# Reading the Surface of eIF5A-1 Through a Two-Helix Grip

The target is eukaryotic translation initiation factor 5A-1 from Anthozoa, possibly one domain of it: MVGLDIFTGRKYEDICPSTHNMNVPNVSRKDFQLVNIEEGFTHLMDDGGDVREDMKVPEGDLGKEIQTKFDNGDEFMCTVLKAVGEEQIIAVKSSAKKD
The binder is a small protein of 87 residues, and its starting sequence is: PSEEAIRVIEEDVEKVERAVEKYSNLDDFRAFLFRNWMEFMEKIRKFSAKDRAALQKIIAKEYIKGRRIVKARERERRKAGGNNHHN

Predicted starting complex, target first:
């Protein structure tokens, strides 16, 4: 169990969240299918079929967009940015053609 | 939801339940879930936005329930089969 594999959800305080002036931190982006929203938490599925339940719907306009798309039954993905032991949803992407 | 939408979700819920019984490890079940999601979203595309959202909530809950069952079974299998832990 490695603290850098944030999708498995195992991390400890060995990743420092308060550092500034960081030189070239490990940063990754990953897209997840949005499959549900329950009690303010998104349920996200990766391309391997694992479903995570630990990402809150973001505050503000992005969170409103996510909720609206889900309520409309849209098929879409959320982009999750992982940096310095933190994860957050930073964007949505359409995963289906809309005509 | 429409009667067709009900039939689709009932079939897909059963499909997930059978997969829970079929797959003995979490990785195989997860691969099933990804395929099932892609097929499911295609099948429901023809339904209204309201019906699609309702059906998504139902199947997502089945996925999470199934994942929990398979994960617990895999964990117990490891304990039973892996108690000769190589140090």
């Amino acid at each position: 169990m490695v603290g850098l594999d944030i999708f498995t959800g195992r991390k400890y305080e060995d990743i420092c969240p308060s550092t500034h002036n960081m030189n070239v931190p490990n940063v990754s982006r990953k897209d997840f299918q949005l499959v549900n929203i329950e009690e303010g938490f998104t349920h996200l599925m990766d391309d391997g079929g694992d479903v995570r339940e630990d990402m809150k719907v973001p505050e503000g306009d992005l969170g409103k967009e996510i909720q609206t798309k889900f309520d409309n039954g849209d098929e879409f993905m959320c982009t999750v940015l992982k940096a310095v032991g933190e994860e957050q949803i930073i964007a949505v992407k359409s995963s289906a053609k809309k005509d | 939801p429409s009667e067709e939408a009900i039939r689709v979700i009932e079939e897909d819920v059963e499909k997930v339940e059978r997969a829970v019984e079929k797959y003995s490890n979490l990785d195989d079940f997860r691969a099933f879930l990804f395929r099932n999601w892609m097929e499911f979203m295609e099948k429901i595309r023809k339904f209204s936005a309201k019906d699609r959202a309702a059906l998504q909530k139902i199947i997502a809950k089945e996925y999470i329930k199934g994942r929990r069952i398979v994960k617990a079974r895999e964990r117990e299998r490891r304990k039973a089969g892996g108690n000769n832990h190589h140090n």
Every structure and outcome here is a structure model's prediction, and none has been tested in the laboratory.

## Helices 2 and 3 against the strands

Q: The binder's R30, on helix 2, packs on the target's G49 and D50 and forms a salt bridge with D50. I'm worried R30W might wreck binding. Should I be?

A: Yes, binding is predicted to worsen, and by a wide margin. The starting design remains the running best. The model can't place W30 with confidence, so there are no new contacts to trust. A likely reason is that tryptophan has no charge to offer D50.

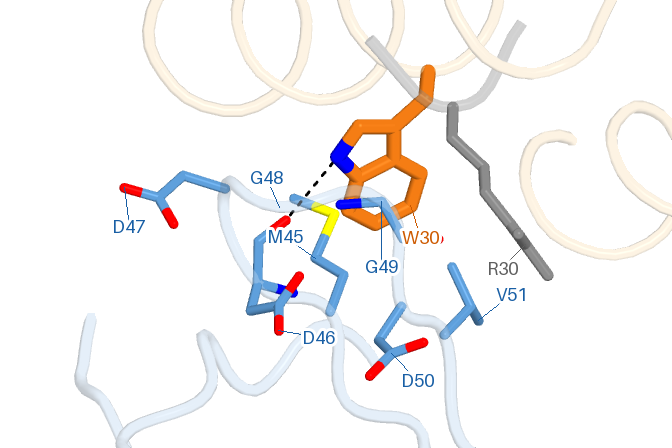
R30W on the binder, with the old side chain in gray, the new one in orange and the target's M45 to V51 in blue. Dashes in these pictures mark polar contacts in a single prediction; the text follows the consensus of the predictions, so the two can differ.

Q: On helix 3, the binder's Q56 only grazes the target's L34, V35, F70, G73 and D74. Suppose Q56L were present. Would this binder become a poorer binder of the target?

A: Yes, a much poorer one, by prediction, and the running best is unchanged. L56 has no reliable modelled position. Contacts as light as Q56's don't explain so large a drop.

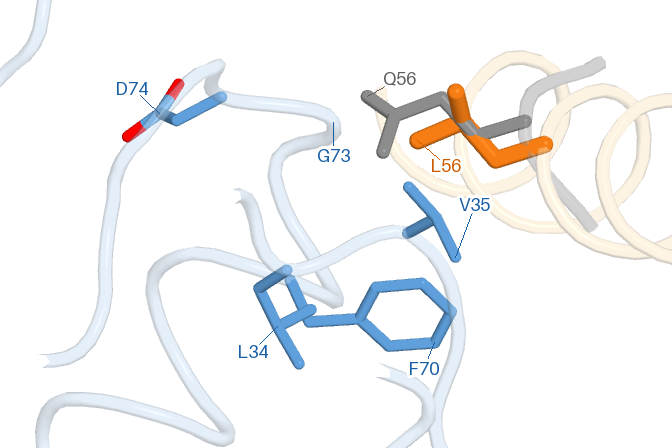
Q56L on the binder, near the target's L34, V35, F70, G73 and D74.

Q: Now take three swaps at once: F34L, Q56N and A60V. The binder's F34 packs on the target's M45, D46 and D47, Q56 makes its glancing contacts, and A60 packs on V35 and N36. Any binding penalty from the three together?

A: Yes, a heavy predicted penalty, and none of the swaps is kept. The model settles on no dependable placement for L34, N56 or V60. The variant can't say which swap is to blame.

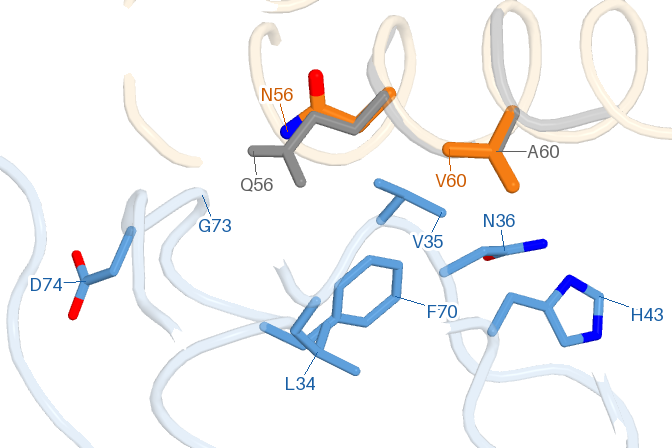
Q56N and A60V laid onto the earlier design's pose, near the target's L34, V35, N36, H43, F70, G73 and D74.

Q: The binder's W37 hydrogen-bonds to the target's Q33 and packs on Q33, V35 and M45. Q56 is still at the edge of contact, and N84 touches nothing steadily. Does the variant with W37Y, Q56R and N84P retain less affinity for the target than the running best?

A: Yes, it is predicted to retain far less, so the running best stands. Y37 keeps the packing but loses the hydrogen bond to Q33. R56 packs on F70 and its side chain hydrogen-bonds to the backbone of L34 and D74, while P84 still touches nothing. Elsewhere, K57 loses its hydrogen bond to the backbone of I37, and R67 its salt bridge with E53. New contacts at 56 evidently don't rescue the set, but the cost can't be pinned on one swap.

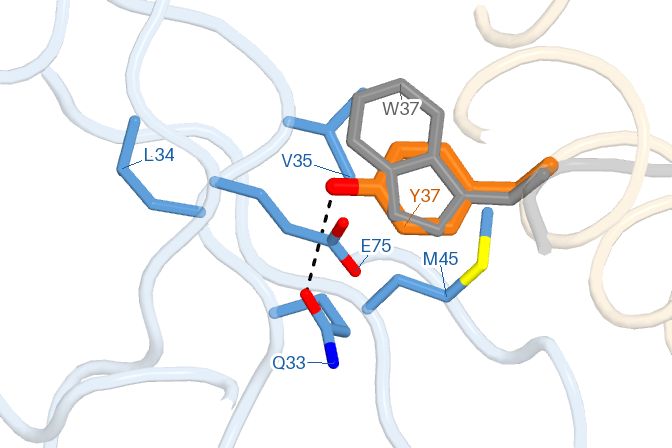
W37Y on the binder, near the target's Q33, L34, V35, M45 and E75.

Q: Here F34Y, W37F and Q56H arrive together, replacing the packing of F34 on the target's M45, D46 and D47, the packing and hydrogen bond of W37, and the light touch of Q56. Do they sacrifice binding strength?

A: Yes, much of the strength is predicted to be sacrificed, and the running best doesn't change. None of the new side chains is confidently placed, so neither the contacts nor the blame can be divided among them.

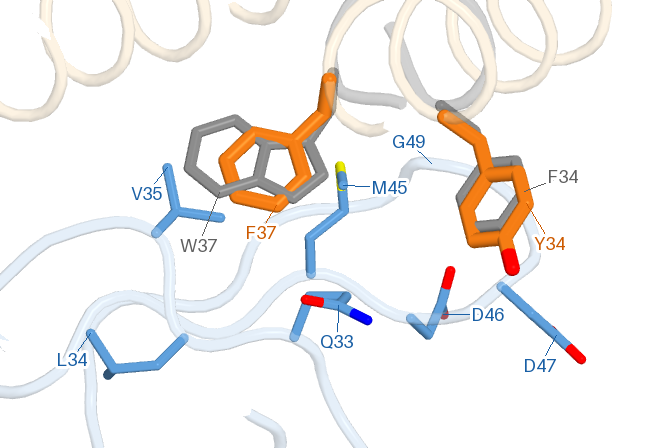
W37F and F34Y on the binder, near the target's Q33, L34, V35, M45, D46, D47 and G49.

## Around M45 and G73

Q: The binder's F34 packs on the target's M45, D46 and D47. I'm worried F34K, on its own, might wreck binding. Should I be?

A: No, it is predicted to enhance it, and F34K joins the running best. K34 packs on D47 and its side chain hydrogen-bonds to that residue's backbone. Nearby, Q56 gains a hydrogen bond to the backbone of V35, and K57 gains packing on N36 and a salt bridge with E38. R67 gives up its salt bridge with E53 and its hydrogen bond to the backbone of V51. Perhaps a flexible chain suits this spot better than a bulky aromatic ring.

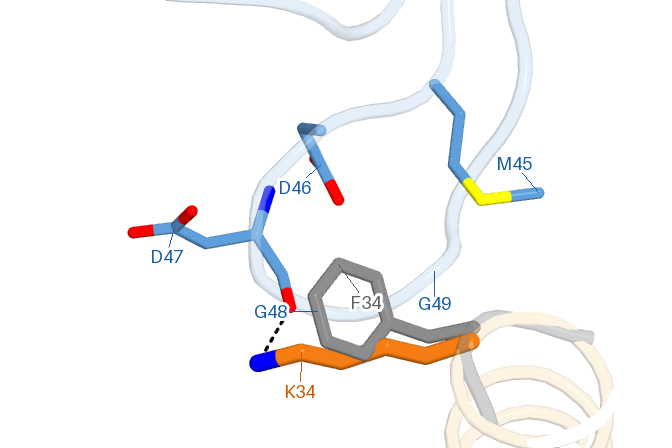
F34K on the binder, near the target's M45, D46, D47, G48 and G49.

Q: One position back, the binder's L33 lightly touches the target's M45 and G49. Suppose L33V were present. Would this binder become a poorer binder of the target?

A: No, it is predicted to be about as good as before, and L33 stays. V33 packs on G49, but Y63 loses its packing on M45 and R67 its packing on V51. Valine is also nonpolar and only slightly smaller, which may be why little changes.

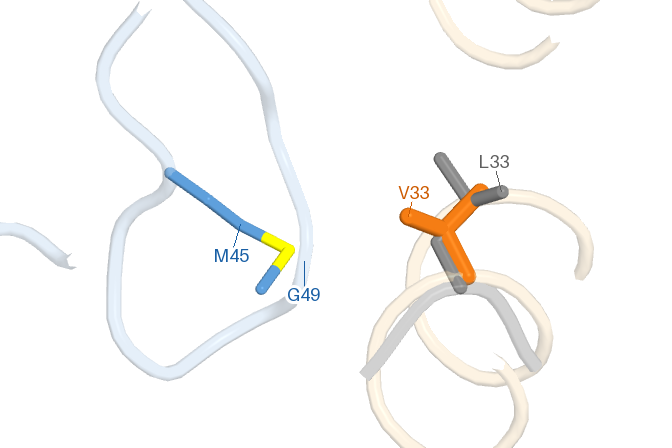
L33V on the binder, near the target's M45 and G49.

Q: The binder's R52, on helix 3, packs on the target's G73, and its side chain hydrogen-bonds to the backbone of N72 and G73. Any binding penalty from R52K?

A: None; it's a predicted bonus, and R52K is carried forward. K52 keeps the packing and the hydrogen bond to G73 but loses the one to N72, and A60 stops packing on V35. The positive charge is preserved, but the contacts don't explain the gain.

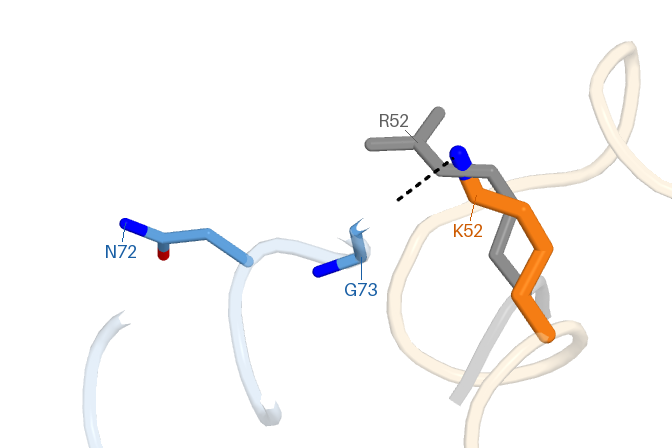
R52K on the binder, near the target's N72 and G73.

Q: In the running best, the binder's W37 packs on the target's Q33, V35 and M45, without the earlier hydrogen bond. Does the W37F variant, with nothing else changed, retain less affinity for the target than the running best?

A: Yes, it is predicted to retain far less, and W37 stays. F37 packs on the same target residues, while R67 loses its packing on V51 and R68 its salt bridge with E53. Phenylalanine is smaller than tryptophan, so it probably covers less of this patch.

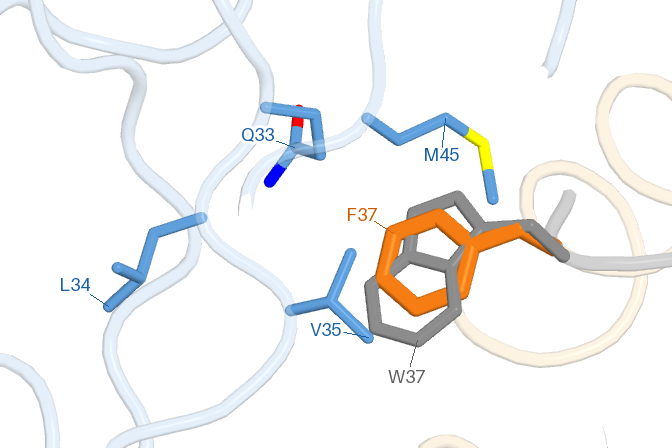
W37F on the binder, near the target's Q33, L34, V35 and M45.

Q: The binder's K34 now sits lightly against the target's M45, D46, D47, G48 and G49. Does K34L sacrifice binding strength?

A: No, strength is predicted to be preserved, more or less, and K34 remains in the running best. L34 packs on G48 and G49, while W37 loses its packing on Q33. Since leucine does about as well, a positive charge here is probably not essential.

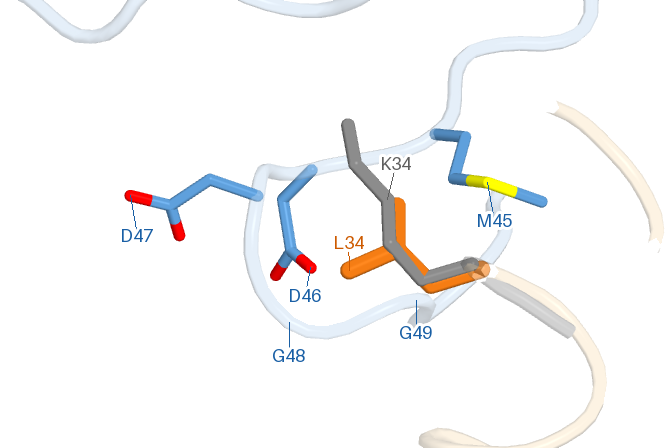
K34L on the binder, near the target's M45, D46, D47, G48 and G49.

## Around E53, F70 and D50

Q: The binder's I64 packs on the target's H43, V51 and E53. I'm worried I64G might wreck binding. Should I be?

A: Yes, binding is predicted to worsen greatly, and I64 stays. G64 makes no steady contact. R67 gains a salt bridge with E53 and A53 moves its packing from F70 to D71, but W37 loses its packing on Q33 and K52 its hydrogen bond to the backbone of G73. Glycine has no side chain to cover the patch, which likely matters most.

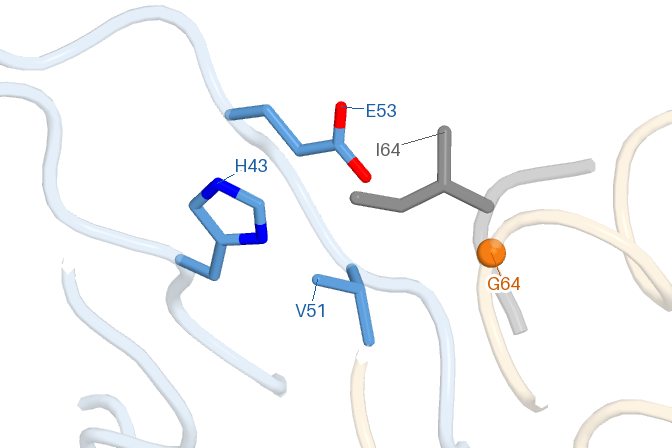
I64G on the binder, near the target's H43, V51 and E53.

Q: The binder's A53 packs on the target's F70. Suppose A53L were present. Would this binder become a poorer binder of the target?

A: Yes, a far poorer one, by prediction, and A53 stays. L53 packs on both F70 and D71, yet A49 loses its packing on N72, Q56 on F70 and A60 on N36. Leucine's extra bulk may crowd out its neighbors.

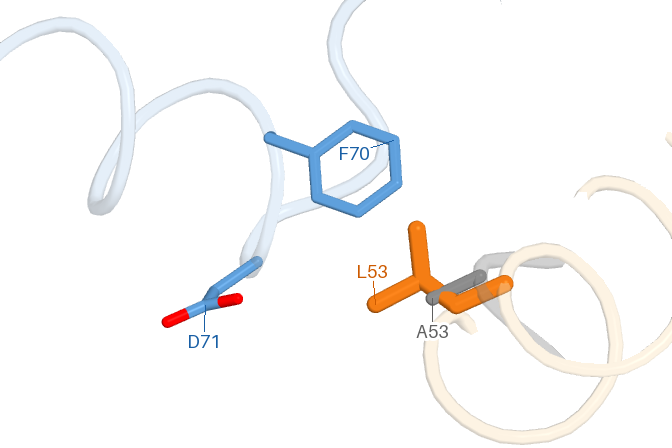
A53L on the binder, near the target's F70 and D71.

Q: The binder's R68 forms a salt bridge with the target's E53. Any binding penalty from R68Q?

A: Yes, a large predicted penalty, and R68 stays. The model gives Q68 no trustworthy position. Glutamine is polar but uncharged, so it can't replace the salt bridge, a plausible source of the loss.

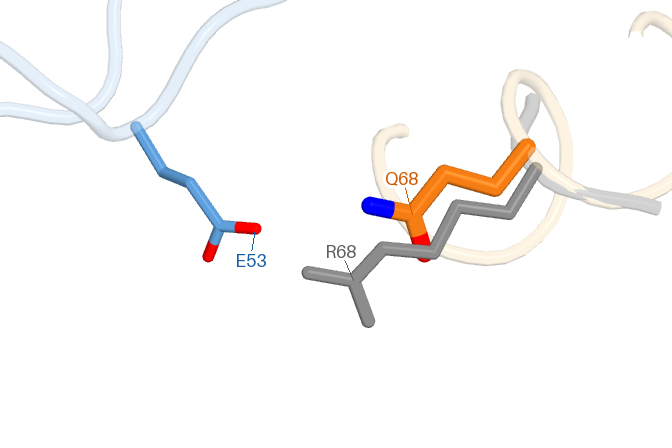
R68Q laid onto the earlier design's pose, near the target's E53.

Q: Back on helix 2, the binder's R30 still packs on the target's G49 and D50 and pairs with D50. Does the R30Y variant retain less affinity for the target than the running best?

A: Yes, it is predicted to retain less, a clear drop though not a huge one, and R30 stays. Y30 keeps the packing and hydrogen-bonds to D50. R67 gains a salt bridge with E53 and a hydrogen bond to the backbone of V51, but loses its packing on V51. Tyrosine's missing positive charge probably counts against it beside D50.

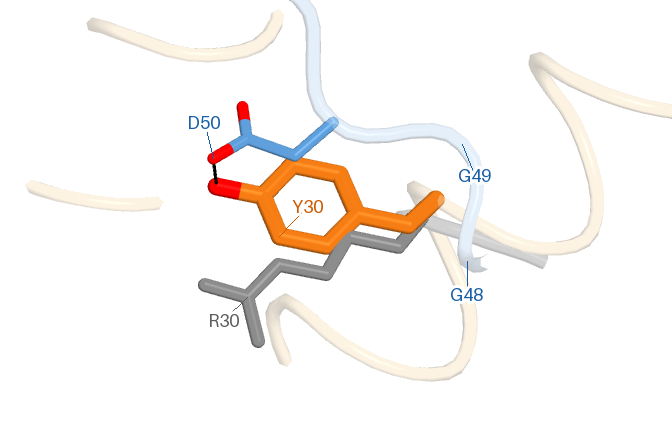
R30Y on the binder, near the target's G48, G49 and D50.

Q: Consider A31Q, M41Q and R68G together. The binder's A31 just brushes the target's G48, M41 packs on E75, and R68 holds its salt bridge with E53. Do these swaps sacrifice binding strength?

A: Yes, a great deal of strength is predicted to be sacrificed, and all three are dropped. No new side chain has a dependable pose. Losing R68's charge may contribute, but the variant doesn't separate the swaps.

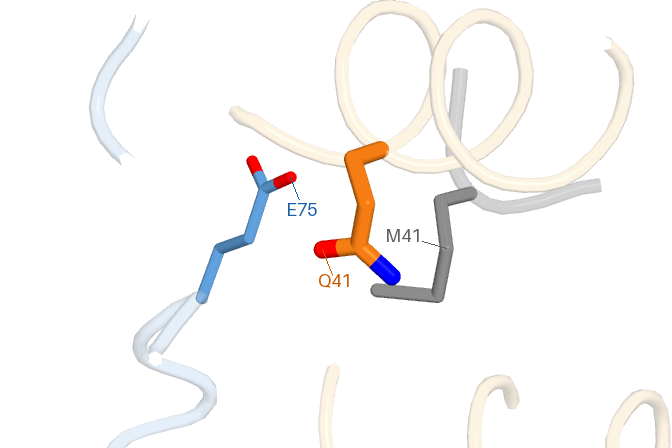
M41Q on the binder, near the target's E75.

Q: Another trio: R30K, A53V and R67L. The binder's R30 packs on the target's G49 and D50 and pairs with D50, A53 packs on F70, and R67 packs on V51 and also pairs with D50. I'm worried these might wreck binding. Should I be?

A: No, together they are predicted to enhance it, and all three enter the running best. K30 keeps R30's contacts, V53 packs on F70 and D71, and L67 packs on D50 and V51. K71 gains a salt bridge with D50, and A60 regains its packing on V35. In exchange, K52 loses its hydrogen bond to the backbone of G73, and Q56 loses its packing on F70 and its hydrogen bond to the backbone of V35. K71 may make up for the charge lost at 67, but the gain belongs to the set.

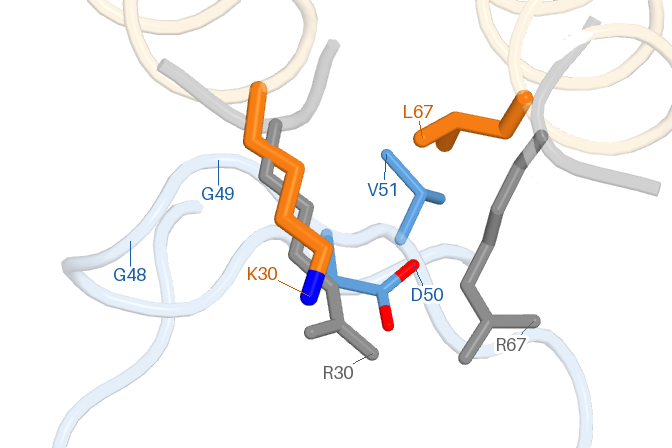
R30K and R67L on the binder, near the target's G48, G49, D50 and V51.

## Outlying positions and the W37 patch

Q: The binder's S24 lies in a loop and has no steady contact with the target. Suppose S24V were present. Would this binder become a poorer binder of the target?

A: No, it is predicted to be about as good as before, and S24 stays. V24 makes no steady contact either, which fits the small effect.

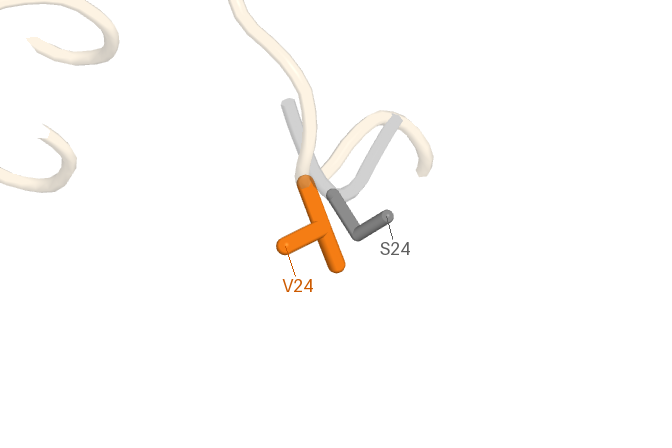
S24V on the binder, with no target residue close enough to be drawn.

Q: The binder's N83, late in helix 3, also lacks steady contact with the target. Any binding penalty from N83P?

A: None, and no bonus either, by prediction; N83 stays. P83 touches nothing steadily. K61 gains a salt bridge with E38, but that brings no clear predicted benefit.

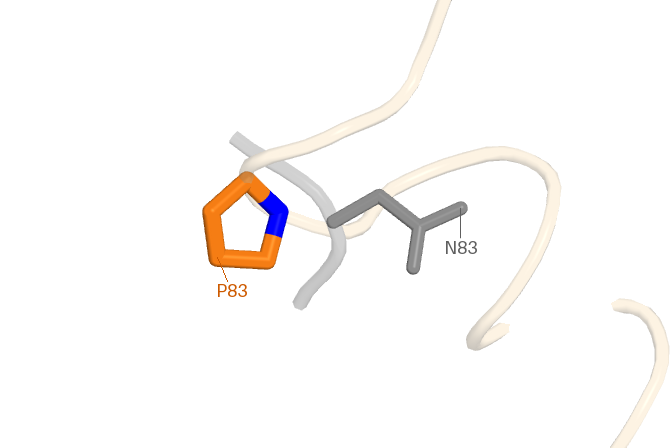
N83P on the binder, with no target residue close enough to be drawn.

Q: Finally for this patch, take K30L, W37M and Q56W together. The binder's K30 packs on the target's G49 and D50 and pairs with D50, W37 packs on Q33, V35 and M45, and Q56 skims V35, F70 and G73. Does this variant retain less affinity for the target than the running best?

A: Yes, it is predicted to retain far less, and none of the swaps is kept. The new side chains can't be placed with confidence. The set removes both a charge beside D50 and a large aromatic, but their shares of the loss remain unknown.

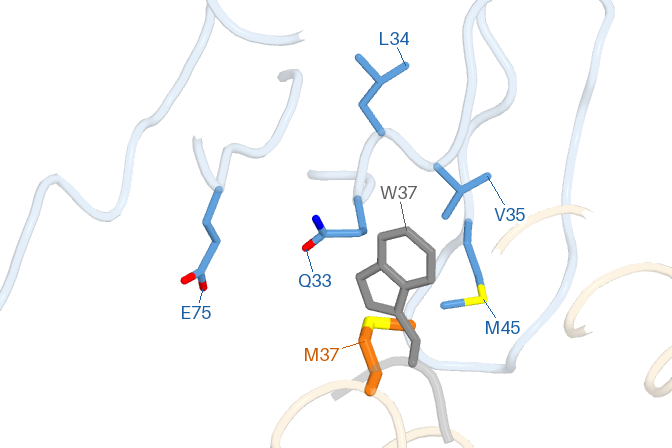
W37M on the binder, near the target's Q33, L34, V35, M45 and E75.

## The whole complex

The overall best is the running best that carries F34K, R52K, R30K, A53V and R67L. It is predicted to be far better than the starting design, with a confidently modelled interface. Its sequence is: PSEEAIRVIEEDVEKVERAVEKYSNLDDFKAFLKRNWMEFMEKIRKFSAKDKVALQKIIAKEYIKGLRIVKARERERRKAGGNNHHN

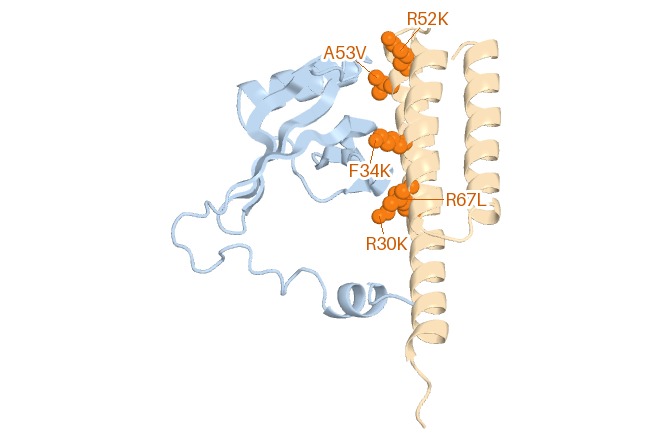
The whole final complex, with the target in pale blue, the binder in pale orange and the side chains that differ from the start as orange spheres.

## What this target wants from a binder

The predictions favor a large aromatic at 37, specifically tryptophan, over the target's Q33, V35 and M45. Phenylalanine alone is costly there, and tyrosine and methionine appear only in sets that fail.

They favor positive charge facing the target's acidic residues: lysine or arginine at 30 beside D50, and arginine at 68 beside E53. Avoid uncharged replacements at either position. At 67, leucine is accepted within a successful set that also has K71 pairing with D50.

Position 64 wants a nonpolar side chain such as isoleucine against H43, V51 and E53; glycine leaves it bare. Position 53 wants something small near F70. Alanine works, valine appears in a successful set, and leucine is too much.

At 34, lysine is favored over phenylalanine, and leucine roughly matches lysine, so avoiding the aromatic seems to matter more than adding charge. At 52, lysine is favored over arginine, for reasons the contacts don't show. Keep glutamine at 56: leucine alone is costly, and every other replacement sits in a failing set. A60 and M41 were changed only in failing sets, so their own roles stay open.

Finally, more contacts don't guarantee a better prediction. L53 gains a contact and loses badly, while K52 gives one up and wins.